# Nanobody substitutions at the surface of RsfS

The target is the ribosomal silencing factor RsfS from an unclassified Sulfurovum.

Target sequence: METKLELIKKILDEKKAEDIESVDLSNIDYIAQKVVIASSLGGKHTDALYIHLKEALREHGEKFVATDETEDWIVADLGDIMIHIMTPQYRKIYTIEKFLEELKQSKREFI

Starting nanobody, numbered sequentially along the chain: QVQLVESGGGLVQPGRSLRLSCAASGYTISYDLMAWYRQAPGKQRELVASITPLGSTNYADSVKGRFTISRDNGKNTVYLQMNSLKPEDTAVYYCNVLLLKYWGQGTQVTVSS

Co-folded model of the target and the binder:
Amino acid sequence: METKLELIKKILDEKKAEDIESVDLSNIDYIAQKVVIASSLGGKHTDALYIHLKEALREHGEKFVATDETEDWIVADLGDIMIHIMTPQYRKIYTIEKFLEELKQSKREFI
Amino acid sequence: QVQLVESGGGLVQPGRSLRLSCAASGYTISYDLMAWYRQAPGKQRELVASITPLGSTNYADSVKGRFTISRDNGKNTVYLQMNSLKPEDTAVYYCNVLLLKYWGQGTQVTVSS
């Protein structure tokens, strides 16, 4: 049986997102939060990835509770999973790649 | 309950310095990508600085060389040292757990003669 996280990563991969990473940023007592980060080519590709995710998740009874959309960076929130669709350039500017590298060196697990 | 509380803002003259603090409670920020944003009246919120758990930083071009982001994980706190302040730095400054949407309430910085 396919988990919600597995479905998200599958759709992103099928629609040609790159460098798809998922990480568990959950905290000690109260917050279960997972983050998926995927690269788009920008512009229409960013929108297409978001639209396909939205449709596939709706078919599985899931609906985004919030979305922040800009041309090259969409943040879509499912409550327990937050999805970042952004360009490789934005991943560098916001220090995302360095952060991911640091997580690989620690016990904070990729999932 | 996750709470981020910014402090240290105020009214200062051009060329002066301020140090902002962002204290977190209900969430341990030691392993997260932290950021400062600012929003001037009528403008969109913009990234000012970010810092990784191990201390790698990035800055907006407009603040490079003047602002320094730092963290003290033992105090669950992130700082923004703002030197050589200019009128265009006037904004509400927000602390943020960048990938998780946790925002503070903001602290006002006004740089004016």
């Amino acid at each position: 049986m396919e988990t919600k996280l597995e479905l998200i990563k599958k759709i992103l991969d099928e629609k040609k997102a790159e460098d798809i990473e998922s990480v568990d940023l959950s905290n000690i007592d109260y917050i279960a939060q997972k983050v998926v980060i995927a690269s788009s080519l920008g512009g229409k590709h960013t929108d297409a990835l978001y639209i396909h995710l939205k449709e596939a998740l709706r078919e599985h009874g899931e609906k985004f509770v919030a979305t922040d959309e800009t041309e090259d960076w969409i943040v879509a929130d499912l409550g327990d999973i937050m999805i970042h669709i952004m360009t490789p350039q934005y991943r560098k500017i916001y220090t995302i790649e360095k952060f991911l590298e640091e997580l690989k060196q620690s016990k904070r697990e990729f999932i | 309950q996750v709470q981020l509380v910014e402090s240290g803002g105020g009214l200062v003259q051009p060329g002066r310095s301020l140090r902002l603090s962002c204290a977190a409670s209900g969430y341990t920020i030691s392993y997260d990508l932290m950021a400062w944003y600012r929003q001037a009246p009528g403008k969109q919120r913009e990234l000012v600085a970010s810092i990784t758990p191990l201390g790698s930083t990035n800055y907006a071009d407009s603040v490079k060389g003047r602002f320094t982001i730092s963290r003290d994980n033992g105090k669950n706190t992130v700082y923004l040292q703002m030197n050589s302040l200019k009128p265009e730095d006037t904004a509400v400054y927000y602390c943020n757990v960048l990938l998780l949407k946790y925002w503070g309430q903001g602290t006002q910085v006004t740089v004016s003669s």

All structures and outcomes here are computed rather than measured, so every statement about binding is a prediction from a modeled interface.

## CDR2 and the CDR1 edge

Binder T52, in CDR2, packs against target T95, K98, F99 and E102 and hydrogen-bonds to E102. How does T52I compare with the starting design, the initial baseline?

It scores far below, and the candidate cannot be placed reliably on the target. Isoleucine adds bulk and lacks threonine's hydroxyl, either of which could upset this contact.

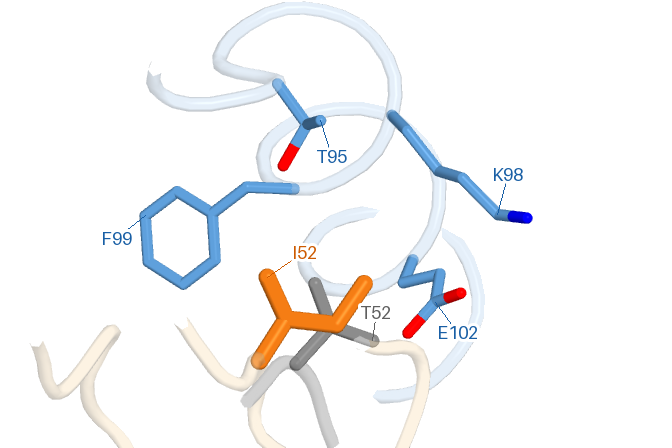
T52I is shown beside target T95, K98, F99 and E102, with the old side chain gray, the new one orange and target residues blue. Dashes in these pictures mark polar contacts in a single prediction; the description keeps to bonds found in a majority of the models.

In CDR1, binder Y27 rests against N27 in a target loop. What does Y27L do?

Computed binding stays about level. Leucine keeps the contact, and binder Y31 gains a backbone hydrogen bond to target R108. The aromatic ring appears dispensable, and the baseline stays.

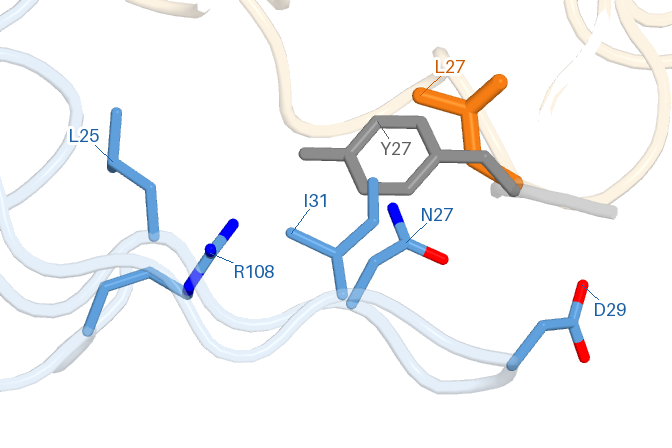
Y27L is shown with target L25, N27, D29, I31 and R108.

Valine is nearly the same shape as threonine. What happens when T52V puts it at the binder position facing target T95, K98, F99 and E102?

The predicted effect is strongly negative, with no dependable binding geometry. Since size hardly changes, the likely cause is loss of the hydroxyl that can bond to target E102.

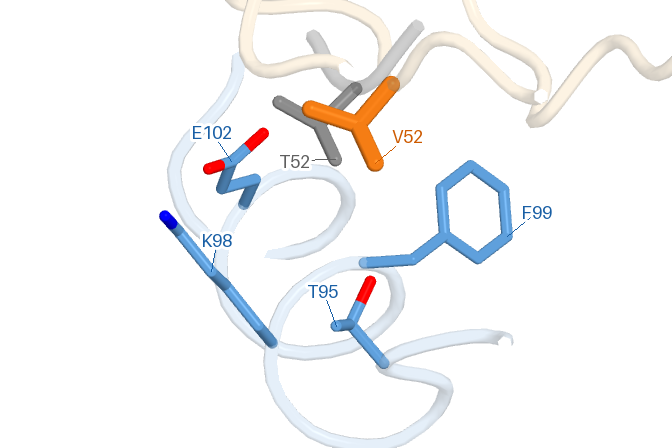
T52V is shown with target T95, K98, F99 and E102.

## CDR3 and its neighboring loops

Binder L99, in CDR3, nestles among target L25, I37, H84, I96 and F99, with a backbone hydrogen bond to H84. How does L99Y fare?

It is expected to reduce affinity sharply, and the modeled complex is uncertain. This mostly hydrophobic pocket may have no room for a long, rigid ring with a polar tip.

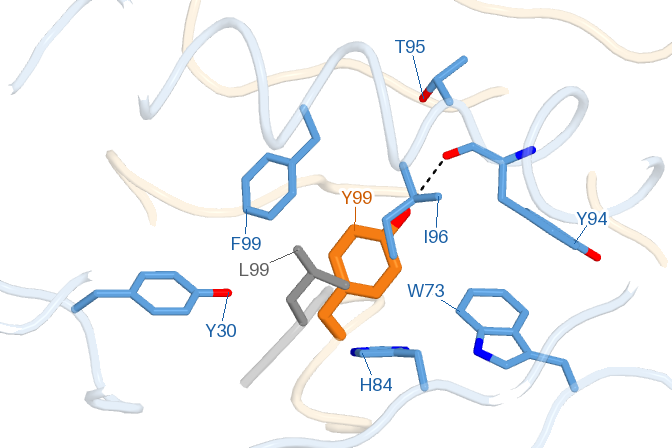
L99Y is shown with target Y30, W73, H84, Y94, T95, I96 and F99.

Binder L33 in CDR1 touches target T95 and F99, binder S50 in CDR2 hydrogen-bonds to T95, and binder K101 in CDR3 lies against target M82. What follows from L33I/S50D/K101A?

The candidate is far inferior by the score and has no well-defined placement. Altered branching, a new negative charge and a shortened side chain could each contribute, but their effects cannot be separated.

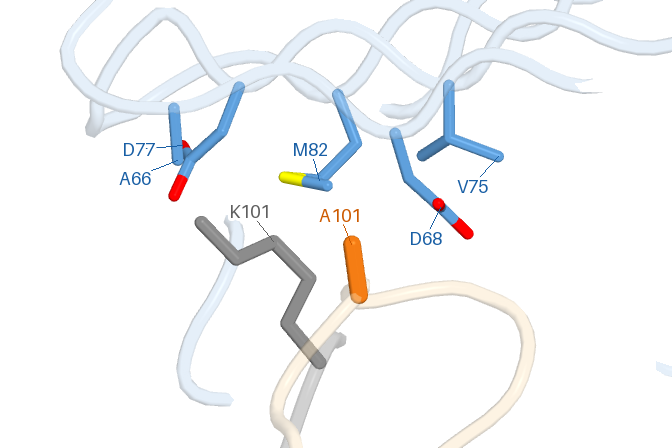
K101A is shown with target A66, D68, V75, D77 and M82.

What if Y27N replaces the binder tyrosine resting on target N27 with a small polar residue?

The predicted effect is roughly neutral, so the baseline is kept. The new asparagine hydrogen-bonds to target N27 and touches target Y30, while binder T28 loses its backbone bond to target N27. These changes may offset each other.

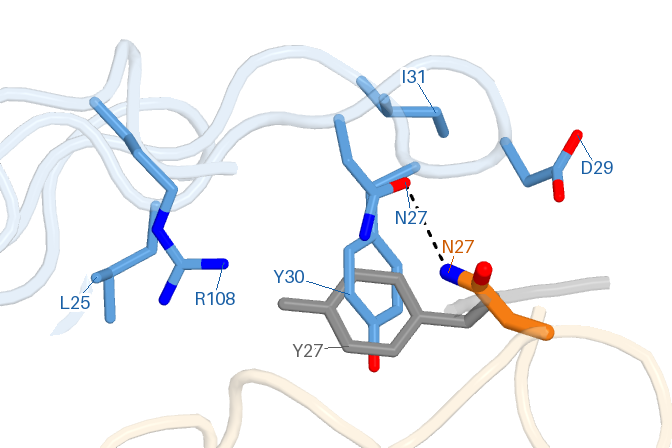
Y27N is shown with target L25, N27, D29, Y30, I31 and R108.

In CDR2, binder P53 contacts target F99 and binder S56 contacts target K98, while binder L99 fills the pocket by target H84. Where does P53W/S56T/L99V rank?

It scores below the baseline, without a trustworthy pose. Tryptophan might crowd the loop, or valine might underfill the pocket, though neither is tested alone.

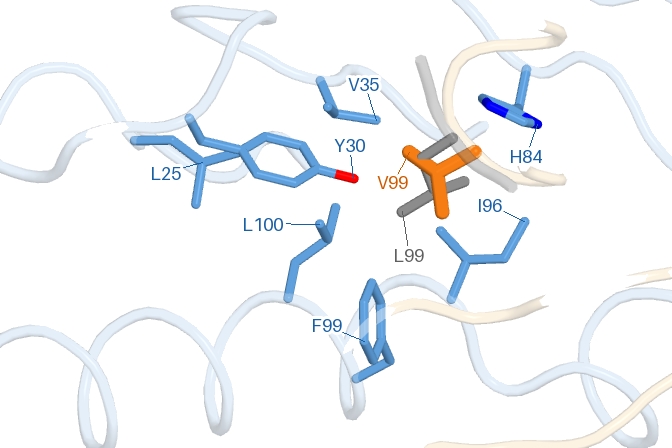
L99V is shown with target L25, Y30, V35, H84, I96, F99 and L100.

Binder T28 bonds through its backbone to target N27. Binder L54, in CDR2, does likewise to target E102 and also packs against it, while binder Y102, in CDR3, has no stable partner. What is the effect of T28V/L54T/Y102F?

Computed binding goes down steeply, and the nanobody's position becomes unclear. The new side chains might disturb the loops that present those backbone bonds, but the contacts single out no cause.

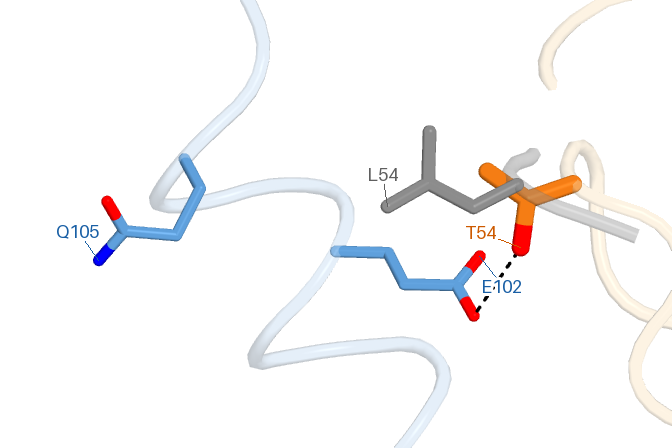
L54T is shown with target E102 and Q105.

## Around target F99 and E102

Binder P53 sits against the ring of target F99. How does P53G perform?

This substitution is expected to reduce affinity greatly, and no convincing complex emerges. Glycine removes both proline's packing surface and its backbone restraint, which probably helps align the neighboring binder T52 and L54 with target E102.

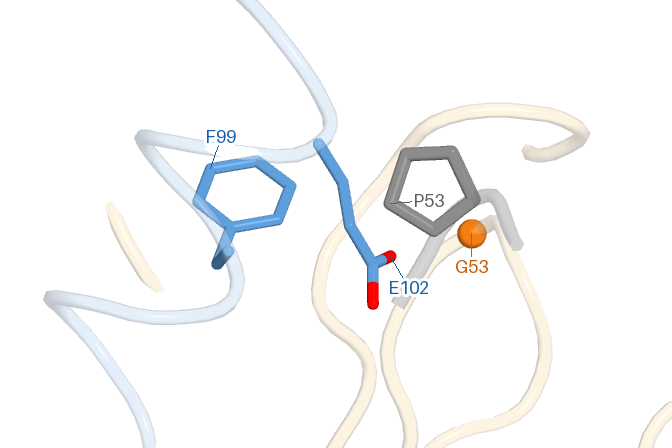
P53G is shown with target F99 and E102.

Binder T52 combines packing on target T95, K98 and F99 with a hydrogen bond to E102. What happens with the polar substitution T52N?

The candidate falls far below the baseline in score, and its pose is unresolved. Polarity alone seems insufficient: an amide has a different reach and shape from threonine's compact hydroxyl and methyl.

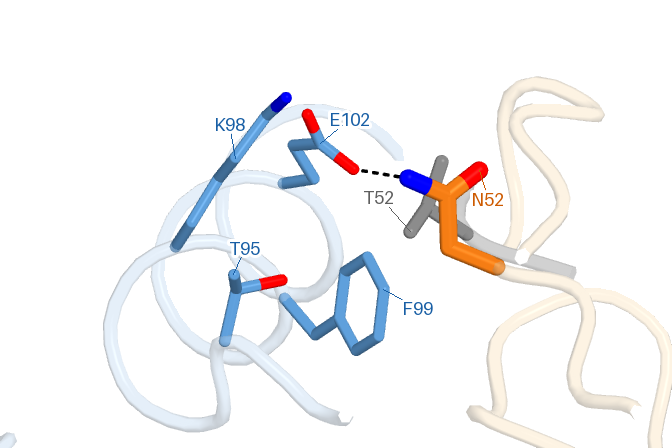
T52N is shown with target T95, K98, F99 and E102.

Binder Y31 in CDR1 leans on target R108, binder L54 on target E102, and binder L100 in CDR3 on target L25 and Q33. How does Y31R/L54R/L100Y compare?

The predicted effect is heavily negative, and the model settles on no clear arrangement. Repulsion near target R108 or crowding by the new tyrosine is plausible. Any attraction between binder R54 and target E102 is not enough to rescue the combination.

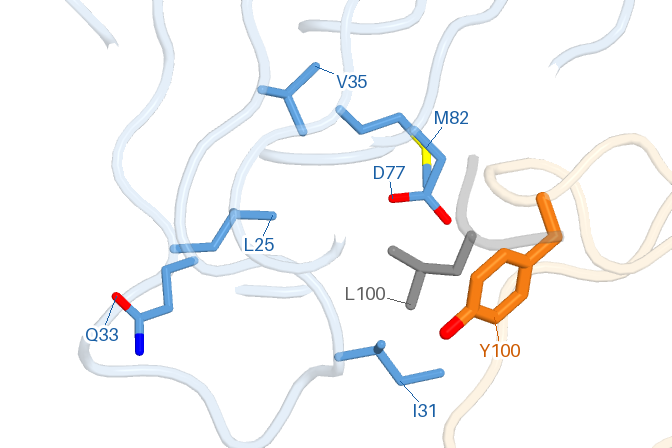
L100Y is shown with target L25, I31, Q33, V35, D77 and M82.

## Beside target N27 and T95

Binder T28 makes a backbone hydrogen bond to target N27. What does T28A change?

The candidate scores about even with the baseline and is not carried forward. Alanine keeps the bond, which needs no threonine side chain. Binder S56 also gains a hydrogen bond to target E102, without evident benefit.

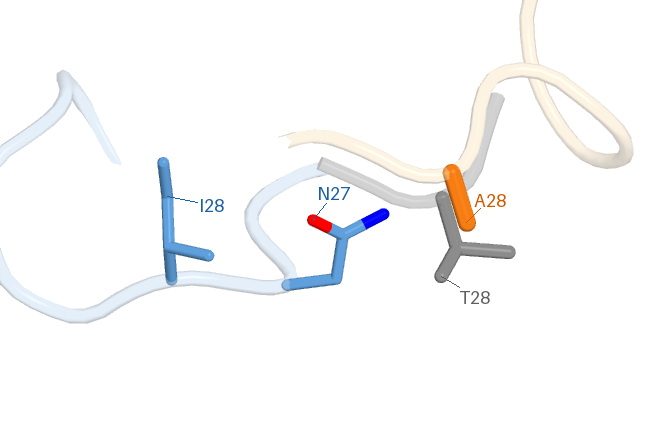
T28A is shown with target N27 and I28.

Binder S50 hydrogen-bonds to target T95. What results from S50E?

Computed binding goes far down, leaving no credible pose. Glutamate is longer and charged, and the space beside target Y94 and T95 probably suits a short, neutral group. The earlier candidate containing S50D fits this reading, though it cannot confirm it.

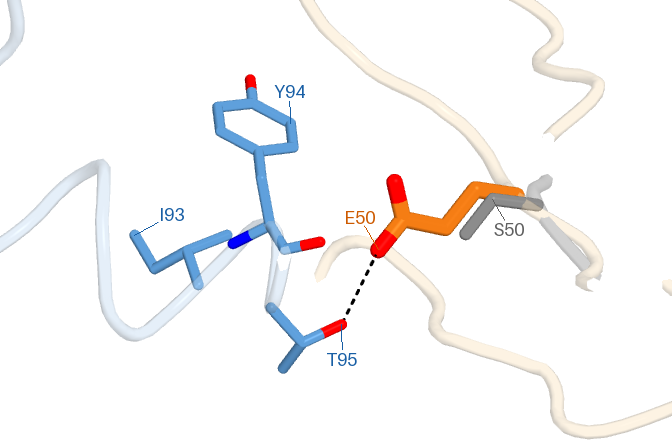
S50E is shown with target I93, Y94 and T95.

How does S50T, another replacement for the binder serine bonded to target T95, turn out?

It scores above the baseline and takes its place. Threonine keeps the hydrogen bond and adds packing against target Y94, most likely through its extra methyl group. The bond from binder S56 to target E102 appears too, but it also accompanied the neutral T28A, so the new packing is the better explanation.

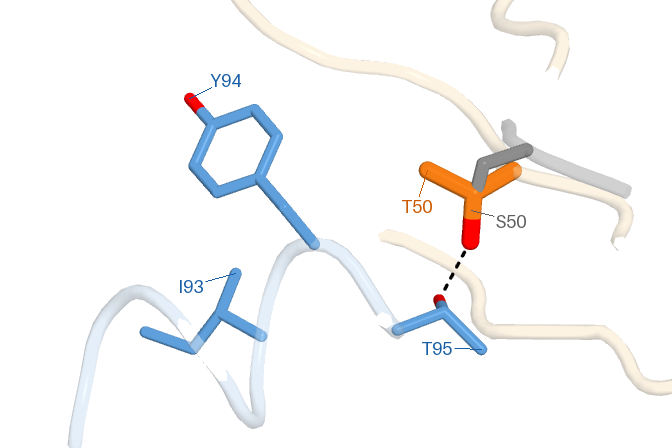
S50T is shown with target I93, Y94 and T95.

## Contacts across the CDR loops

In the S50T baseline, binder Y27 touches target N27 and Y30 and hydrogen-bonds to the backbone of target L25. Binder T52 retains its contacts around target E102, and binder K101 lies on target V75 and M82. What does Y27F/T52P/K101S do?

It is expected to reduce affinity severely, and its placement is unreliable. Proline at binder position 52 is a natural suspect given the earlier substitutions there, but the other changes may share responsibility.

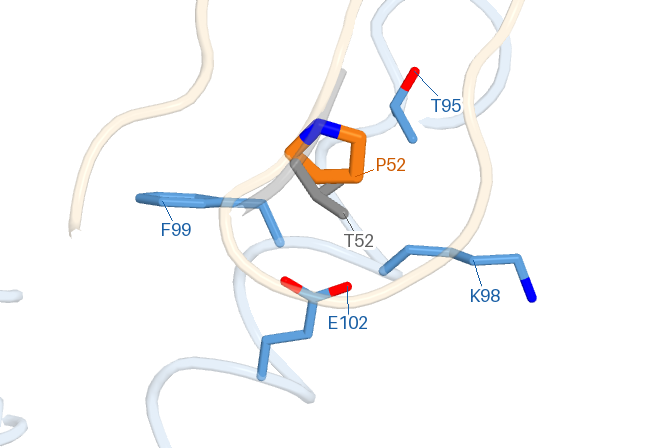
T52P is shown with target T95, K98, F99 and E102, with the variant laid onto the earlier design's pose.

Binder Y31 contacts target R108, binder P53 contacts target F99, and binder N58 in CDR2 hydrogen-bonds to the backbone of target I93. How does Y31K/P53L/N58A fare?

By the score it is much inferior, and no firm pose is found. It puts a positive charge near an arginine, removes proline's restraint and deletes a hydrogen-bonding amide. Any of these could matter.

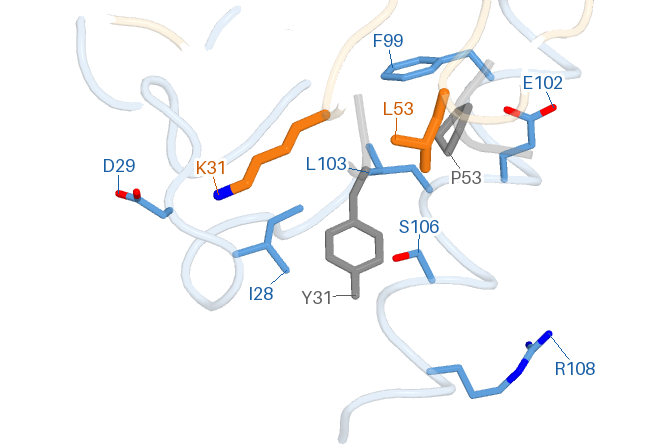
P53L and Y31K are shown with target I28, D29, F99, E102, L103, S106 and R108.

With T50 now in the binder, T52 still packs on target T95, K98, F99 and E102 and bonds to E102. What does T52I do in this setting?

Again the predicted effect is strongly negative, but this time the contacts can be read. Isoleucine keeps the packing on target T95, K98 and F99 and loses contact with E102. Binder P53 now touches E102, while binder S56 loses its bond to it. Hydrophobic packing apparently cannot replace threonine's hydrogen bond.

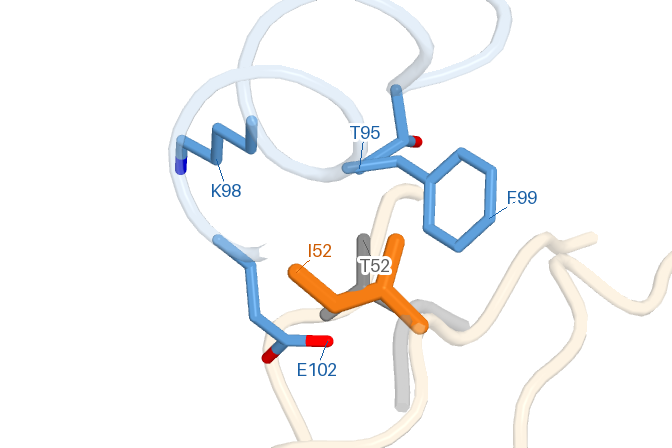
T52I is shown with target T95, K98, F99 and E102.

Binder D32, in CDR1, only grazes target L25 and F99. Binder K101 rests on target V75 and M82, and binder Y102 now packs against and hydrogen-bonds to target Y30. What comes of D32N/K101R/Y102I?

This candidate is expected to enhance affinity and becomes the baseline. Binder R101 keeps lysine's packing and adds a salt bridge to target D68. Binder I102 still touches target Y30 without the hydrogen bond, binder N32 remains marginal, and the bond from binder S56 to target E102 disappears. Arginine's long reach and broad charged tip offer a plausible explanation, but the gain belongs to the three substitutions together.

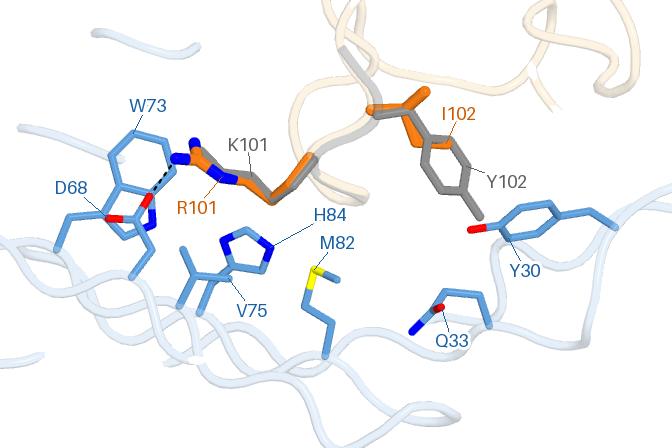
K101R and Y102I are shown with target Y30, Q33, D68, W73, V75, M82 and H84.

Binder T50 packs on target Y94 and hydrogen-bonds to T95. What happens when T50S restores serine in this baseline?

Computed binding goes down, so T50 stays. Serine preserves the hydrogen bond but loses the contact with target Y94, supporting the inference that the methyl group contributes.

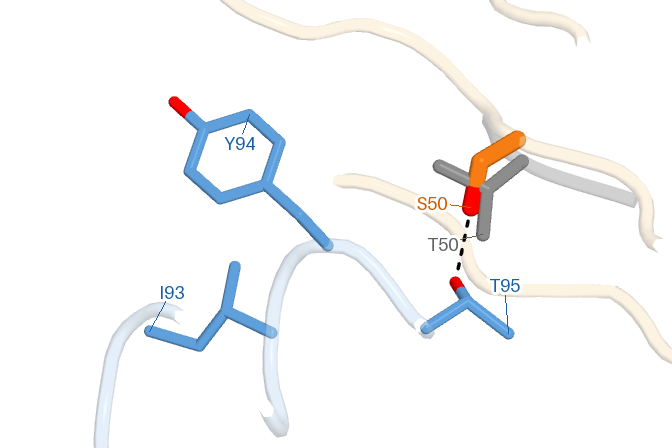
T50S is shown with target I93, Y94 and T95.

## What RsfS wants from a binder

The best design overall carries D32N/S50T/K101R/Y102I. It scores far above the starting nanobody, and its interface is predicted with confidence.

Final sequence: QVQLVESGGGLVQPGRSLRLSCAASGYTISYNLMAWYRQAPGKQRELVATITPLGSTNYADSVKGRFTISRDNGKNTVYLQMNSLKPEDTAVYYCNVLLLRIWGQGTQVTVSS

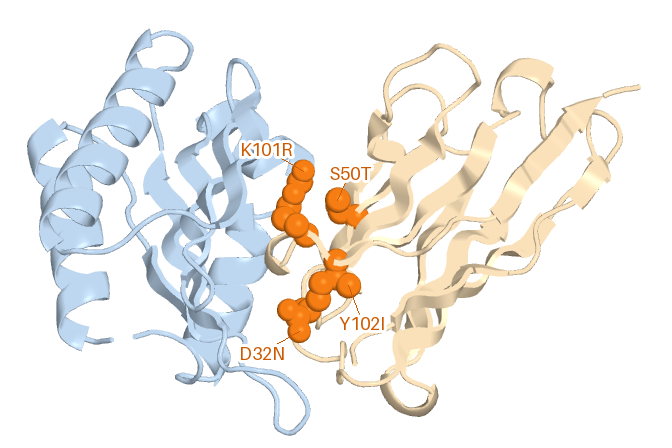
The whole final complex is shown with the target pale blue, the binder pale orange and the side chains that differ from the start as orange spheres.

Along target residues 93 to 102, the predictions favor compact, precisely placed CDR2 side chains. Threonine suits binder position 50, where it bonds to target T95 and packs on Y94, and position 52, where it bonds to target E102. Proline is preferred at binder position 53, against target F99. Binder L33, L54, N58, L98 and framework Y37 and L47 add contacts along this stretch, though none is tested alone.

In CDR3, the predictions favor keeping binder L99 in the pocket formed by target L25, I37, H84, I96 and F99. They also favor arginine at binder position 101, lying across target V75 and M82 to reach D68, but only as tested alongside binder N32 and I102. The CDR1 edge looks more tolerant, accepting leucine or asparagine at position 27 and alanine at 28 with little computed change.

The substitutions to avoid, by these predictions, are glutamate at binder position 50, isoleucine, valine or asparagine at 52, glycine at 53 and tyrosine at 99. At these positions the target appears to reward a close fit that preserves the existing hydrogen bonds.